How does a binder hold a surface that is part greasy helix and part polar loop? Exposed leucines and valines invite nonpolar packing, while nearby charges and backbone groups need partners to replace the water they lose. That is the problem posed by this site on a putative transcriptional regulator from Phyllobacteriaceae, and the binder here is a nanobody. All structures and effects on binding described here come from a prediction model, not from laboratory tests.

Target: MVEDDFDFDDSPEWHGGNTRPLDASAKLVLARALLDLSQRDFAGLLGIPVATLRNWEQRRTEPDAVAKTLIDLIYDDPQGMRDRMARRTAA

Starting nanobody: QVQLVESGGGLVQAGGSLRLSCAASGRISSDSIMGWFRQAPGKERDIVAAILLKDDLTYYADSVKGRFTISRDNAKNTVYLQMNSLKPEDTAVYYCNAKTFDEEDGRYNPSWGQGTQVTVSS

This is the structural model for those sequences.
């Protein structure tokens, strides 16, 4: 049976899975999943109410420009940013 | 409930390619994240790539960007990792992971495969 996936083997145009930029919601979800944090703990790390984080992850509200910049920095290096933020906060 | 089976690992020369597959059985909701992690001996398990099932958005660790591609086939409930330009430092056990969201506690609940060995010789 030679039915499986033969058309996808040599597909430079299937960079399509990588061409769409991640939005703030996706970046938050991926970073939090990598750090293995609950929404409550991640919101605490970010210094925001947990309801705000939930709304951003569910795309119910849009983060402002400053928040998007912070989200981009965390997404770029989640563990490094967690370490830096943890050193600046006692909690 | 969710069972994950990896395949496609093996021994390959530096510069070569491998394609890993992860077949999922059971129900995986569209809010789930699937991905690949790897663990070298004596090291922690590190993320390699992930895909958000809701909209097929992808994430890659910096060490694999441009060389690895995560993709999936909704009809077959399977996630793939195409690994090109392999280096000896890519040697590790590669694990498929599915994270399902629990709205009550705000956590993702992980399911893991058994792992598949990838060895890249110099």
């Amino acid at each position: 049976m030679v039915e499986d996936d033969f058309d996808f083997d040599d597909s430079p145009e299937w960079h399509g899975g990588n061409t769409r930029p991640l939005d703030a919601s996706a970046k938050l979800v991926l970073a939090r999943a990598l750090l293995d944090l609950s929404q409550r703990d991640f919101a605490g790390l970010l210094g925001i109410p947990v309801a705000t984080l939930r709304n951003w992850e569910q795309r119910r509200t849009e983060p402002d420009a400053v928040a998007k910049t912070l989200i981009d920095l965390i997404y770029d290096d989640p563990q490094g940013m967690r370490d830096r933020m943890a050193r600046r906060t006692a909690a | 409930q969710v069972q994950l089976v990896e395949s496609g690992g093996g021994l390959v020369q530096a510069g070569g390619s491998l394609r890993l597959s992860c077949a999922a059985s059971g129900r995986i909701s569209s809010d789930s994240i699937m991905g690949w992690f790897r663990q070298a001996p004596g090291k922690e398990r590190d993320i390699v790539a992930a895909i958000l099932l809701k909209d097929d958005l992808t994430y890659y660790a910096d060490s694999v960007k441009g060389r690895f591609t995560i993709s999936r086939d909704n009809a077959k409930n399977t996630v793939y990792l195409q690994m090109n330009s392999l280096k000896p430092e890519d040697t590790a056990v590669y694990y498929c992971n599915a994270k399902t969201f629990d709205e009550e506690d705000g956590r993702y609940n992980p399911s893991w495969g058994q792992g598949t060995q990838v060895t890249v010789s110099s």

Numbering runs sequentially along each chain, without an antibody scheme. Substitutions are always in the binder, and each candidate is compared with the parent sequence, the best design so far.

Initially, CDR1 Ile33, framework Ile47 and CDR2 Leu52 cover the target's helical Ala26, Val29, Leu30 and Leu34. CDR2 also reaches target Arg20, Leu22, Arg59 and Tyr75, while CDR3 lies along target Val29, Arg32, Ala33, Ser38 and Gln39.

Is the nanobody predicted to be a worse binder after p.Leu57Val?

Result: No, it is about the same. In CDR2, leucine packs against target Arg20 and Leu22, whereas the shorter valine meets Leu22 and Ala26 in a shifted pose. One nonpolar contact seems to replace another, and the parent sequence stays.

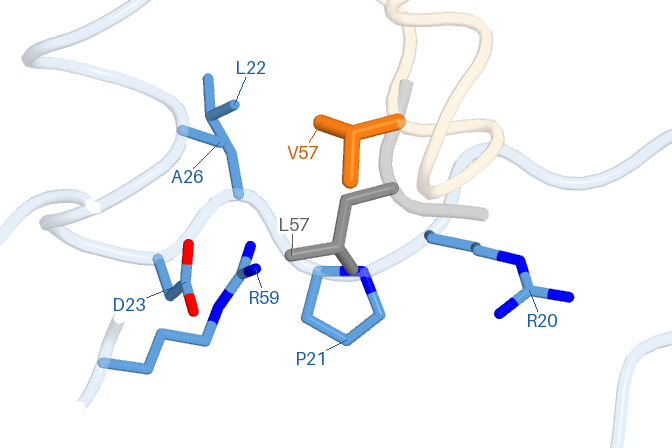
Close-up of p.Leu57Val near target Arg20, Leu22 and Ala26, with the old side chain gray, the new one orange and target residues blue. Only one of the repeated predictions is pictured each time, with dashes for its possible hydrogen bonds; the text goes by what most predictions agree on, which may be fewer bonds.

Is predicted binding better after p.Asp105Ser, or not?

Result: Not better; unchanged. This CDR3 position only grazes target Ser38 with either side chain, so its charge appears to matter little.

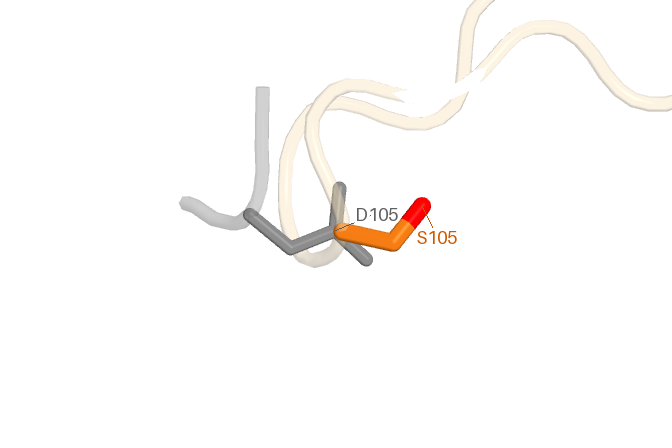
Close-up of p.Asp105Ser, with no target residue near enough to draw.

Does p.Asp55Glu make a better binder in the model?

Result: No, it is no different. CDR2 Asp55 forms a salt bridge with target Arg59. As the pose shifts, the longer glutamate also reaches Arg20 and Ala26, yet the extra ion pair brings no gain, perhaps because it costs desolvation and flexibility.

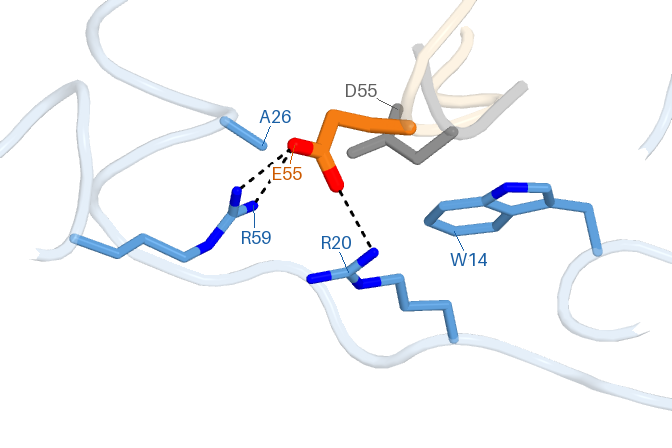
Overlay of p.Asp55Glu near target Arg20, Ala26 and Arg59.

Is binding expected to be worse after p.Leu57Tyr + p.Thr58Ala?

Result: No, it is predicted to be better, and this becomes the parent sequence. The pose adjusts, and Tyr57 keeps leucine's contacts with target Arg20 and Leu22 while adding Pro21 and Ala26. Position 58 skims the same target residues before and after. The broad ring is a plausible cause, but the two substitutions are not separated.

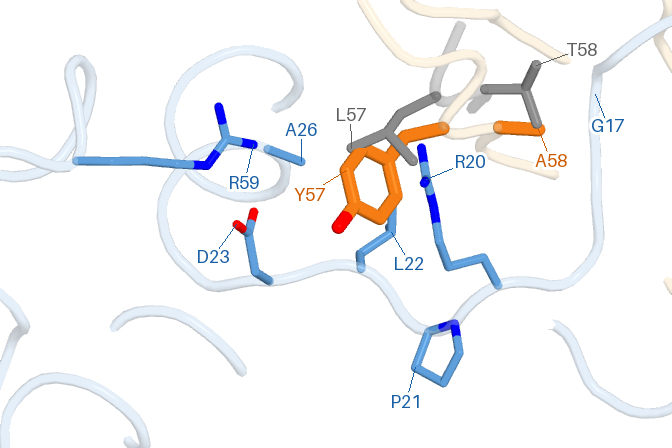
Close-up of p.Leu57Tyr + p.Thr58Ala near target Arg20, Pro21, Leu22 and Ala26.

Does predicted binding improve with p.Tyr57Glu + p.Lys99Arg, or not?

Result: It does not; it is worse. The model finds no reliable placement, so the new contacts are unknown. Glutamate replaces a ring resting on target Arg20, Pro21, Leu22 and Ala26, while CDR3 Lys99 only brushes target Ala33 in the parent sequence. Losing the ring is the likelier cause, though either substitution could contribute.

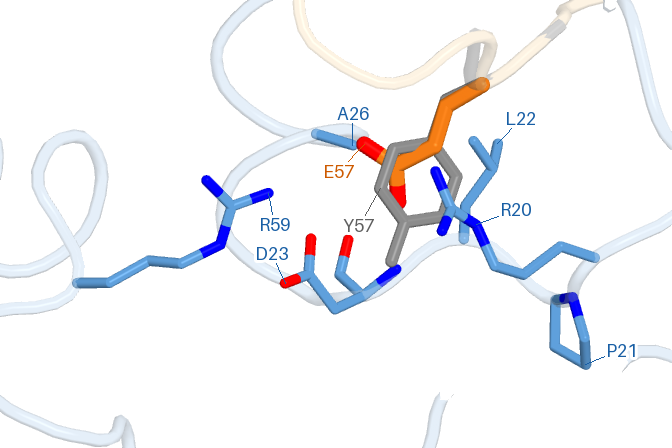
Overlay of p.Tyr57Glu near target Arg20, Pro21, Leu22 and Ala26.

Does p.Ile51Thr + p.Asp56Thr yield a better predicted binder?

Result: No, a worse one, with no dependable pose. In the parent's CDR2, Ile51 has no lasting target contact and Asp56 lightly meets target Gly17, Asn18 and Arg20. These contacts do not explain the loss; the threonines may disturb the loop's shape.

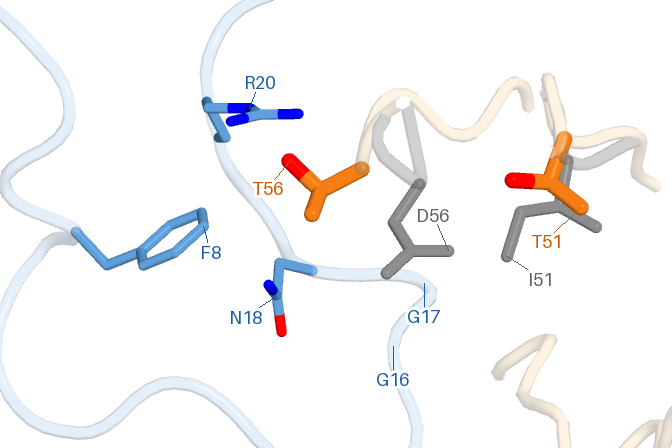
Overlay of p.Ile51Thr + p.Asp56Thr near target Gly17, Asn18 and Arg20.

Is the modelled binder worse after p.Leu52Ile + p.Asp56Gly?

Result: No, about the same, although the pose moves. Ile52 adds target Val29 to leucine's Ala26 and Leu30, and Gly56 makes a backbone-to-backbone hydrogen bond with target Arg20. Binder Ile51 and Leu53 now engage target Trp14, and binder Phe37 meets target Leu34. Despite these additions, neither substitution is carried forward from this candidate.

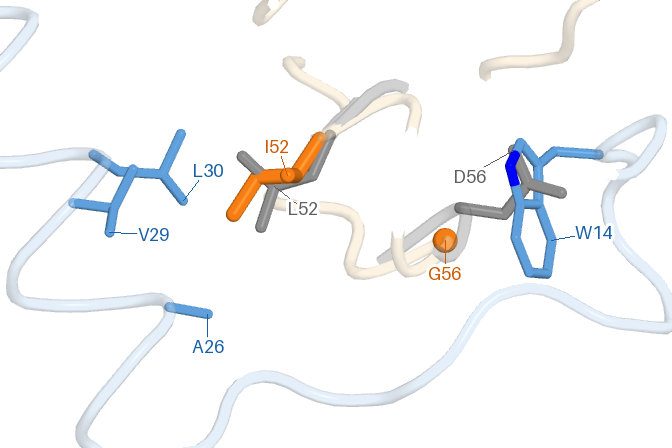
Overlay of p.Leu52Ile + p.Asp56Gly near target Trp14, Ala26, Val29 and Leu30.

Is computed binding better after p.Asp105Thr + p.Tyr108Phe, or not?

Result: Not better; it holds level. Position 105 still only grazes target Ser38, and a shift brings binder Phe101 against target Gln39. In CDR3, Phe108 covers target Val29 and Ala33 as tyrosine does, suggesting that the hydroxyl is dispensable.

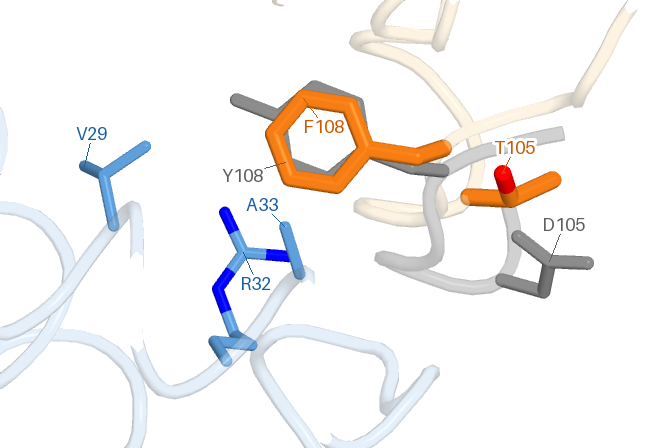
Close-up of p.Asp105Thr + p.Tyr108Phe near target Val29, Arg32 and Ala33.

Does p.Phe101Val make the nanobody a better binder, as modelled?

Result: No, it makes no real difference. Valine gives up this CDR3 ring's faint contact with target Arg32 and Gln39, and the shifted pose loses binder Gly106's backbone bond to Gln39. This edge of the interface seems forgiving.

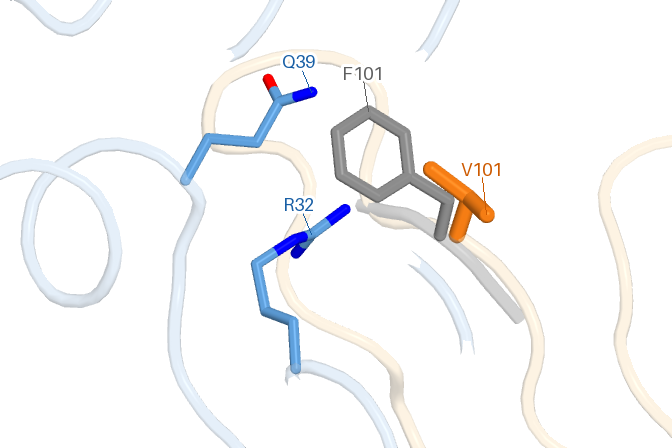
Close-up of p.Phe101Val near target Arg32 and Gln39.

Is the binder predicted to be worse after p.Leu52Val + p.Asp55Tyr?

Result: Yes, it is worse, and no convincing pose emerges. Valine shortens a side chain resting on target Ala26 and Leu30. Tyrosine removes the charge of Asp55, which pairs with target Arg59 and also has a backbone hydrogen bond to Arg20. This candidate cannot tell us which change matters.

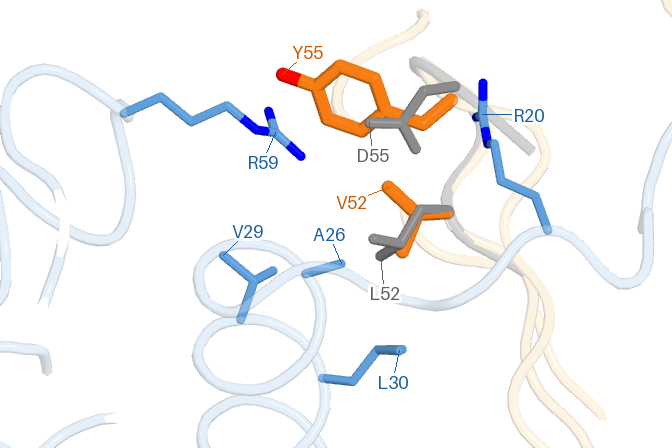
Overlay of p.Leu52Val + p.Asp55Tyr near target Arg20, Ala26, Leu30 and Arg59.

Is expected binding better after p.Ala58Pro, or not?

Result: It is not. It is worse, with the placement uncertain. Ala58 only skims target Gly17, Asn18, Leu22 and Tyr75, so the cause may lie in the backbone: proline restricts its angles and removes an amide hydrogen.

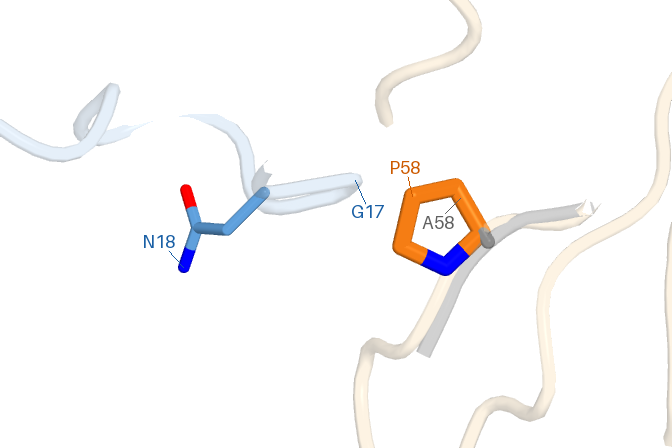
Overlay of p.Ala58Pro near target Gly17 and Asn18.

Does p.Asp56Gly make a better binder in the prediction?

Result: Yes, a far better one, and it becomes the parent sequence. Aspartate's glancing contacts give way to a backbone-to-backbone hydrogen bond with target Arg20. In the new pose, binder Ile51 packs against target Trp14, Leu53 hydrogen-bonds to it through backbone, and framework Phe37 reaches target Leu34, although binder Leu52 leaves target Leu30.

Lacking a side chain, glycine probably lets CDR2 turn and approach the target loop closely. The earlier candidate with Gly56 differs only by Ile52, so isoleucine apparently cancels the benefit, for reasons the contacts leave unclear.

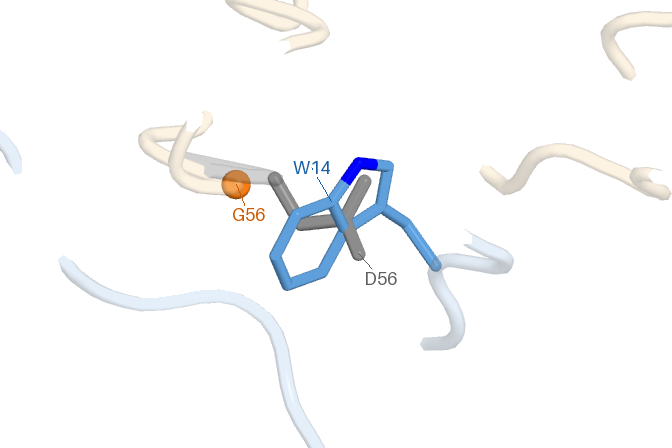
Overlay of p.Asp56Gly near target Trp14.

Is predicted binding worse after p.Lys54Arg?

Result: No, about the same. This CDR2 side chain stays positive and peripheral, brushing target Pro12 and Trp14, and now Ser11. A new salt bridge between binder Arg72 and target Asp9 brings no evident benefit.

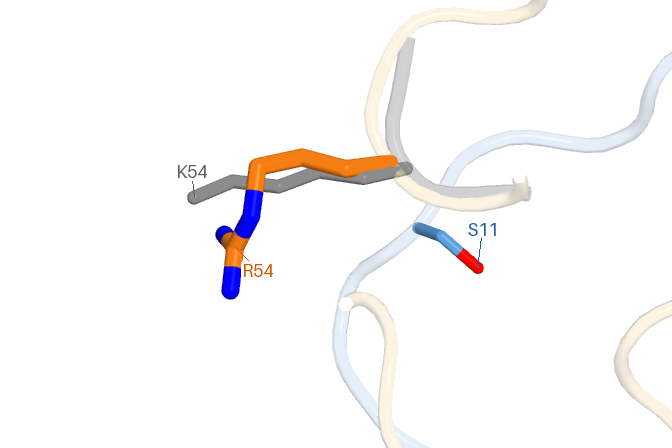
Close-up of p.Lys54Arg near target Ser11.

Is modelled binding better after p.Ala58Asp, or not?

Result: No, it is far worse. Ala58 now sits against target Thr19 and pairs its backbone with Arg20. Aspartate gains a hydrogen bond to Thr19 but loses that pairing. Binder Tyr59 also lets go of target Leu22 and Leu30, and Phe37 of target Leu34. A carboxylate seems hard to accommodate where the chains run so close.

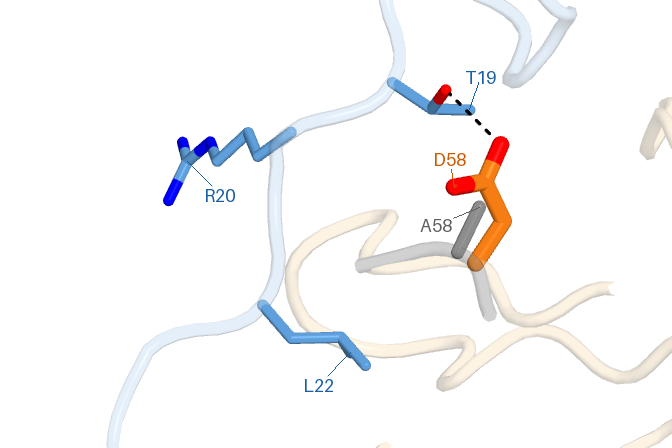
Close-up of p.Ala58Asp near target Thr19, Arg20 and Leu22.

Does p.Asp55Glu + p.Tyr108Gly give a better computed binder?

Result: No, a far worse one. Glu55 keeps the backbone bond to target Arg20 but loses the Arg59 salt bridge, and binder Ala58's pairing with Arg20 goes too. Gly108 leaves target Val29 and Ala33 without their aromatic cover. Since Glu55 is tolerated in the starting design, suspicion falls on the missing ring, though the parent sequence has since changed.

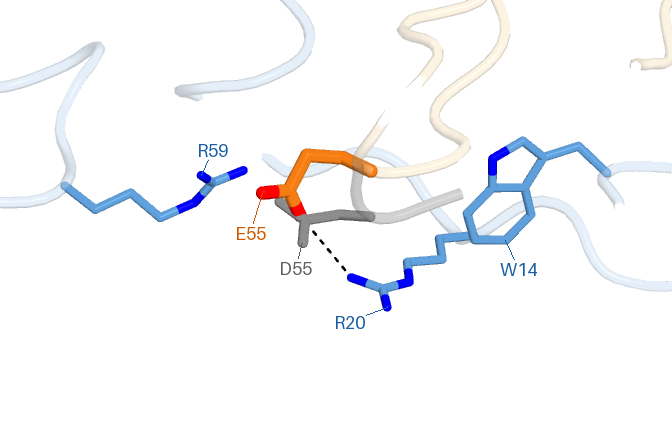
Close-up of p.Asp55Glu near target Trp14, Arg20 and Arg59.

Is the nanobody expected to bind worse after p.Tyr57Leu + p.Gly106Pro?

Result: Yes, it is. Tyr57 spans target Arg20, Leu22, Asp23, Ala26 and Arg59, hydrogen-bonding to Asp23 and Arg59. Leucine has no hydroxyl and meets only Asn18 and Arg20. In CDR3, Pro106 loses glycine's backbone bond to target Arg32, and the pose shifts. Both loops give up polar anchors, so neither substitution can be singled out.

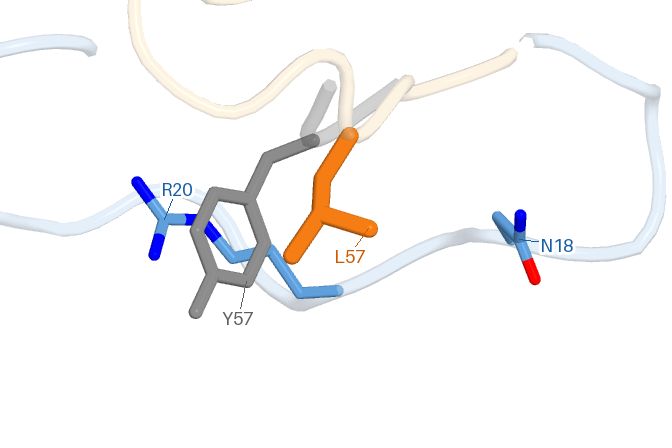
Overlay of p.Tyr57Leu near target Asn18 and Arg20.

Is predicted binding better after p.Ser30His + p.Ile33Met, or not?

Result: Not at all; it is far worse. In CDR1, His30 loses serine's faint contact with target Ser11. Met33 presses on target Leu30, Ala33 and Leu34, where isoleucine only grazes Val29 and Ala33. Meanwhile, binder Leu53, Gly56 and Tyr57 lose hydrogen bonds to target Trp14, Arg20 and Asp23, respectively. Extra packing on the helix may pull CDR2 out of register, although histidine could contribute.

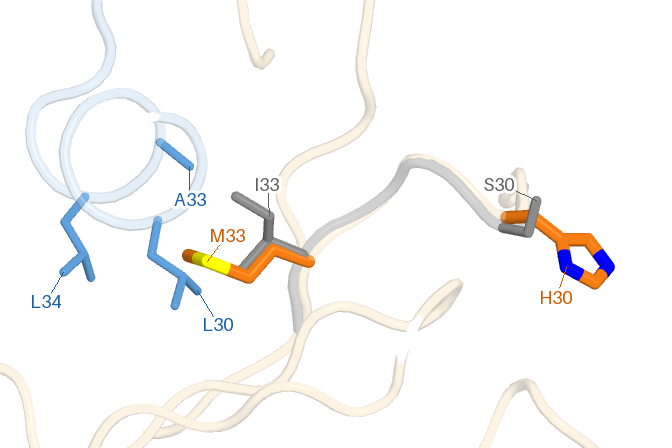
Overlay of p.Ser30His + p.Ile33Met near target Leu30, Ala33 and Leu34.

Does p.Asp55Tyr make this a better predicted binder?

Result: Yes, it does, and it becomes the parent sequence. The backbone bond to target Arg20 survives, while the salt bridge with target Arg59 becomes a packing contact. An aromatic face suits arginine's flat, charged end, possibly through a cation–π interaction. The earlier loss with Tyr55 may therefore reflect its partner Val52, or the absence of Gly56.

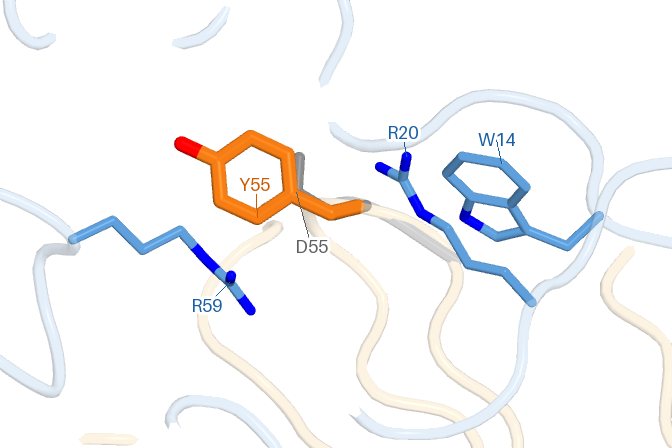
Close-up of p.Asp55Tyr near target Trp14, Arg20 and Arg59.

Is computed binding worse after p.Lys99Met?

Result: No, about the same, and lysine stays. Both side chains pack against target Ala33, which suggests that this CDR3 contact uses lysine's hydrocarbon stem more than its charge.

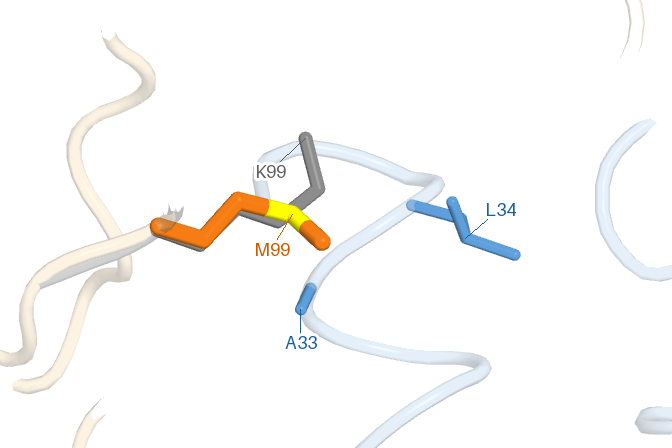
Close-up of p.Lys99Met near target Ala33 and Leu34.

The best design overall carries p.Asp55Tyr + p.Asp56Gly + p.Leu57Tyr + p.Thr58Ala, all in CDR2. It is predicted to bind far better than the starting nanobody, with moderate confidence in the modelled interface.

Final nanobody: QVQLVESGGGLVQAGGSLRLSCAASGRISSDSIMGWFRQAPGKERDIVAAILLKYGYAYYADSVKGRFTISRDNAKNTVYLQMNSLKPEDTAVYYCNAKTFDEEDGRYNPSWGQGTQVTVSS

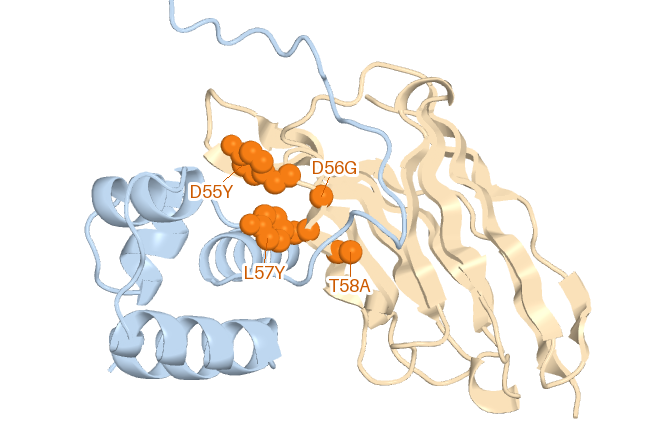
The whole final complex, with the target pale blue, the binder pale orange and side chains that differ from the start as orange spheres.

What, then, does this target want? The predictions favor a CDR2 that lies backbone to backbone with the target loop at Arg20, using glycine at 56 and a small, uncharged residue at 58. They favor tyrosine at 55 against target Arg59, and at 57, where the ring packs and the hydroxyl can find polar partners. Binder Ile51, Leu53 and framework Arg72 hold target Trp14.

On the helical side, the favored design keeps nonpolar cover: binder Leu52 on target Ala26 and Val29, Tyr59 on Leu22, Leu30 and Tyr75, and Phe37 and Ile47 on Leu34. An aromatic ring at 108 covers target Val29 and Ala33, while binder Gly106 offers backbone to target Arg32 and Gln39. Binder positions 54, 99, 101 and 105 tolerate some change.

The predictions argue against proline or aspartate at 58. Less certainly, because the evidence comes from paired substitutions, they disfavor β-branched residues at 52, removing the rings at 57 or 108, proline at 106 and longer side chains in CDR1. Added contacts are a poor trade when they cost CDR2 its backbone hydrogen bonds.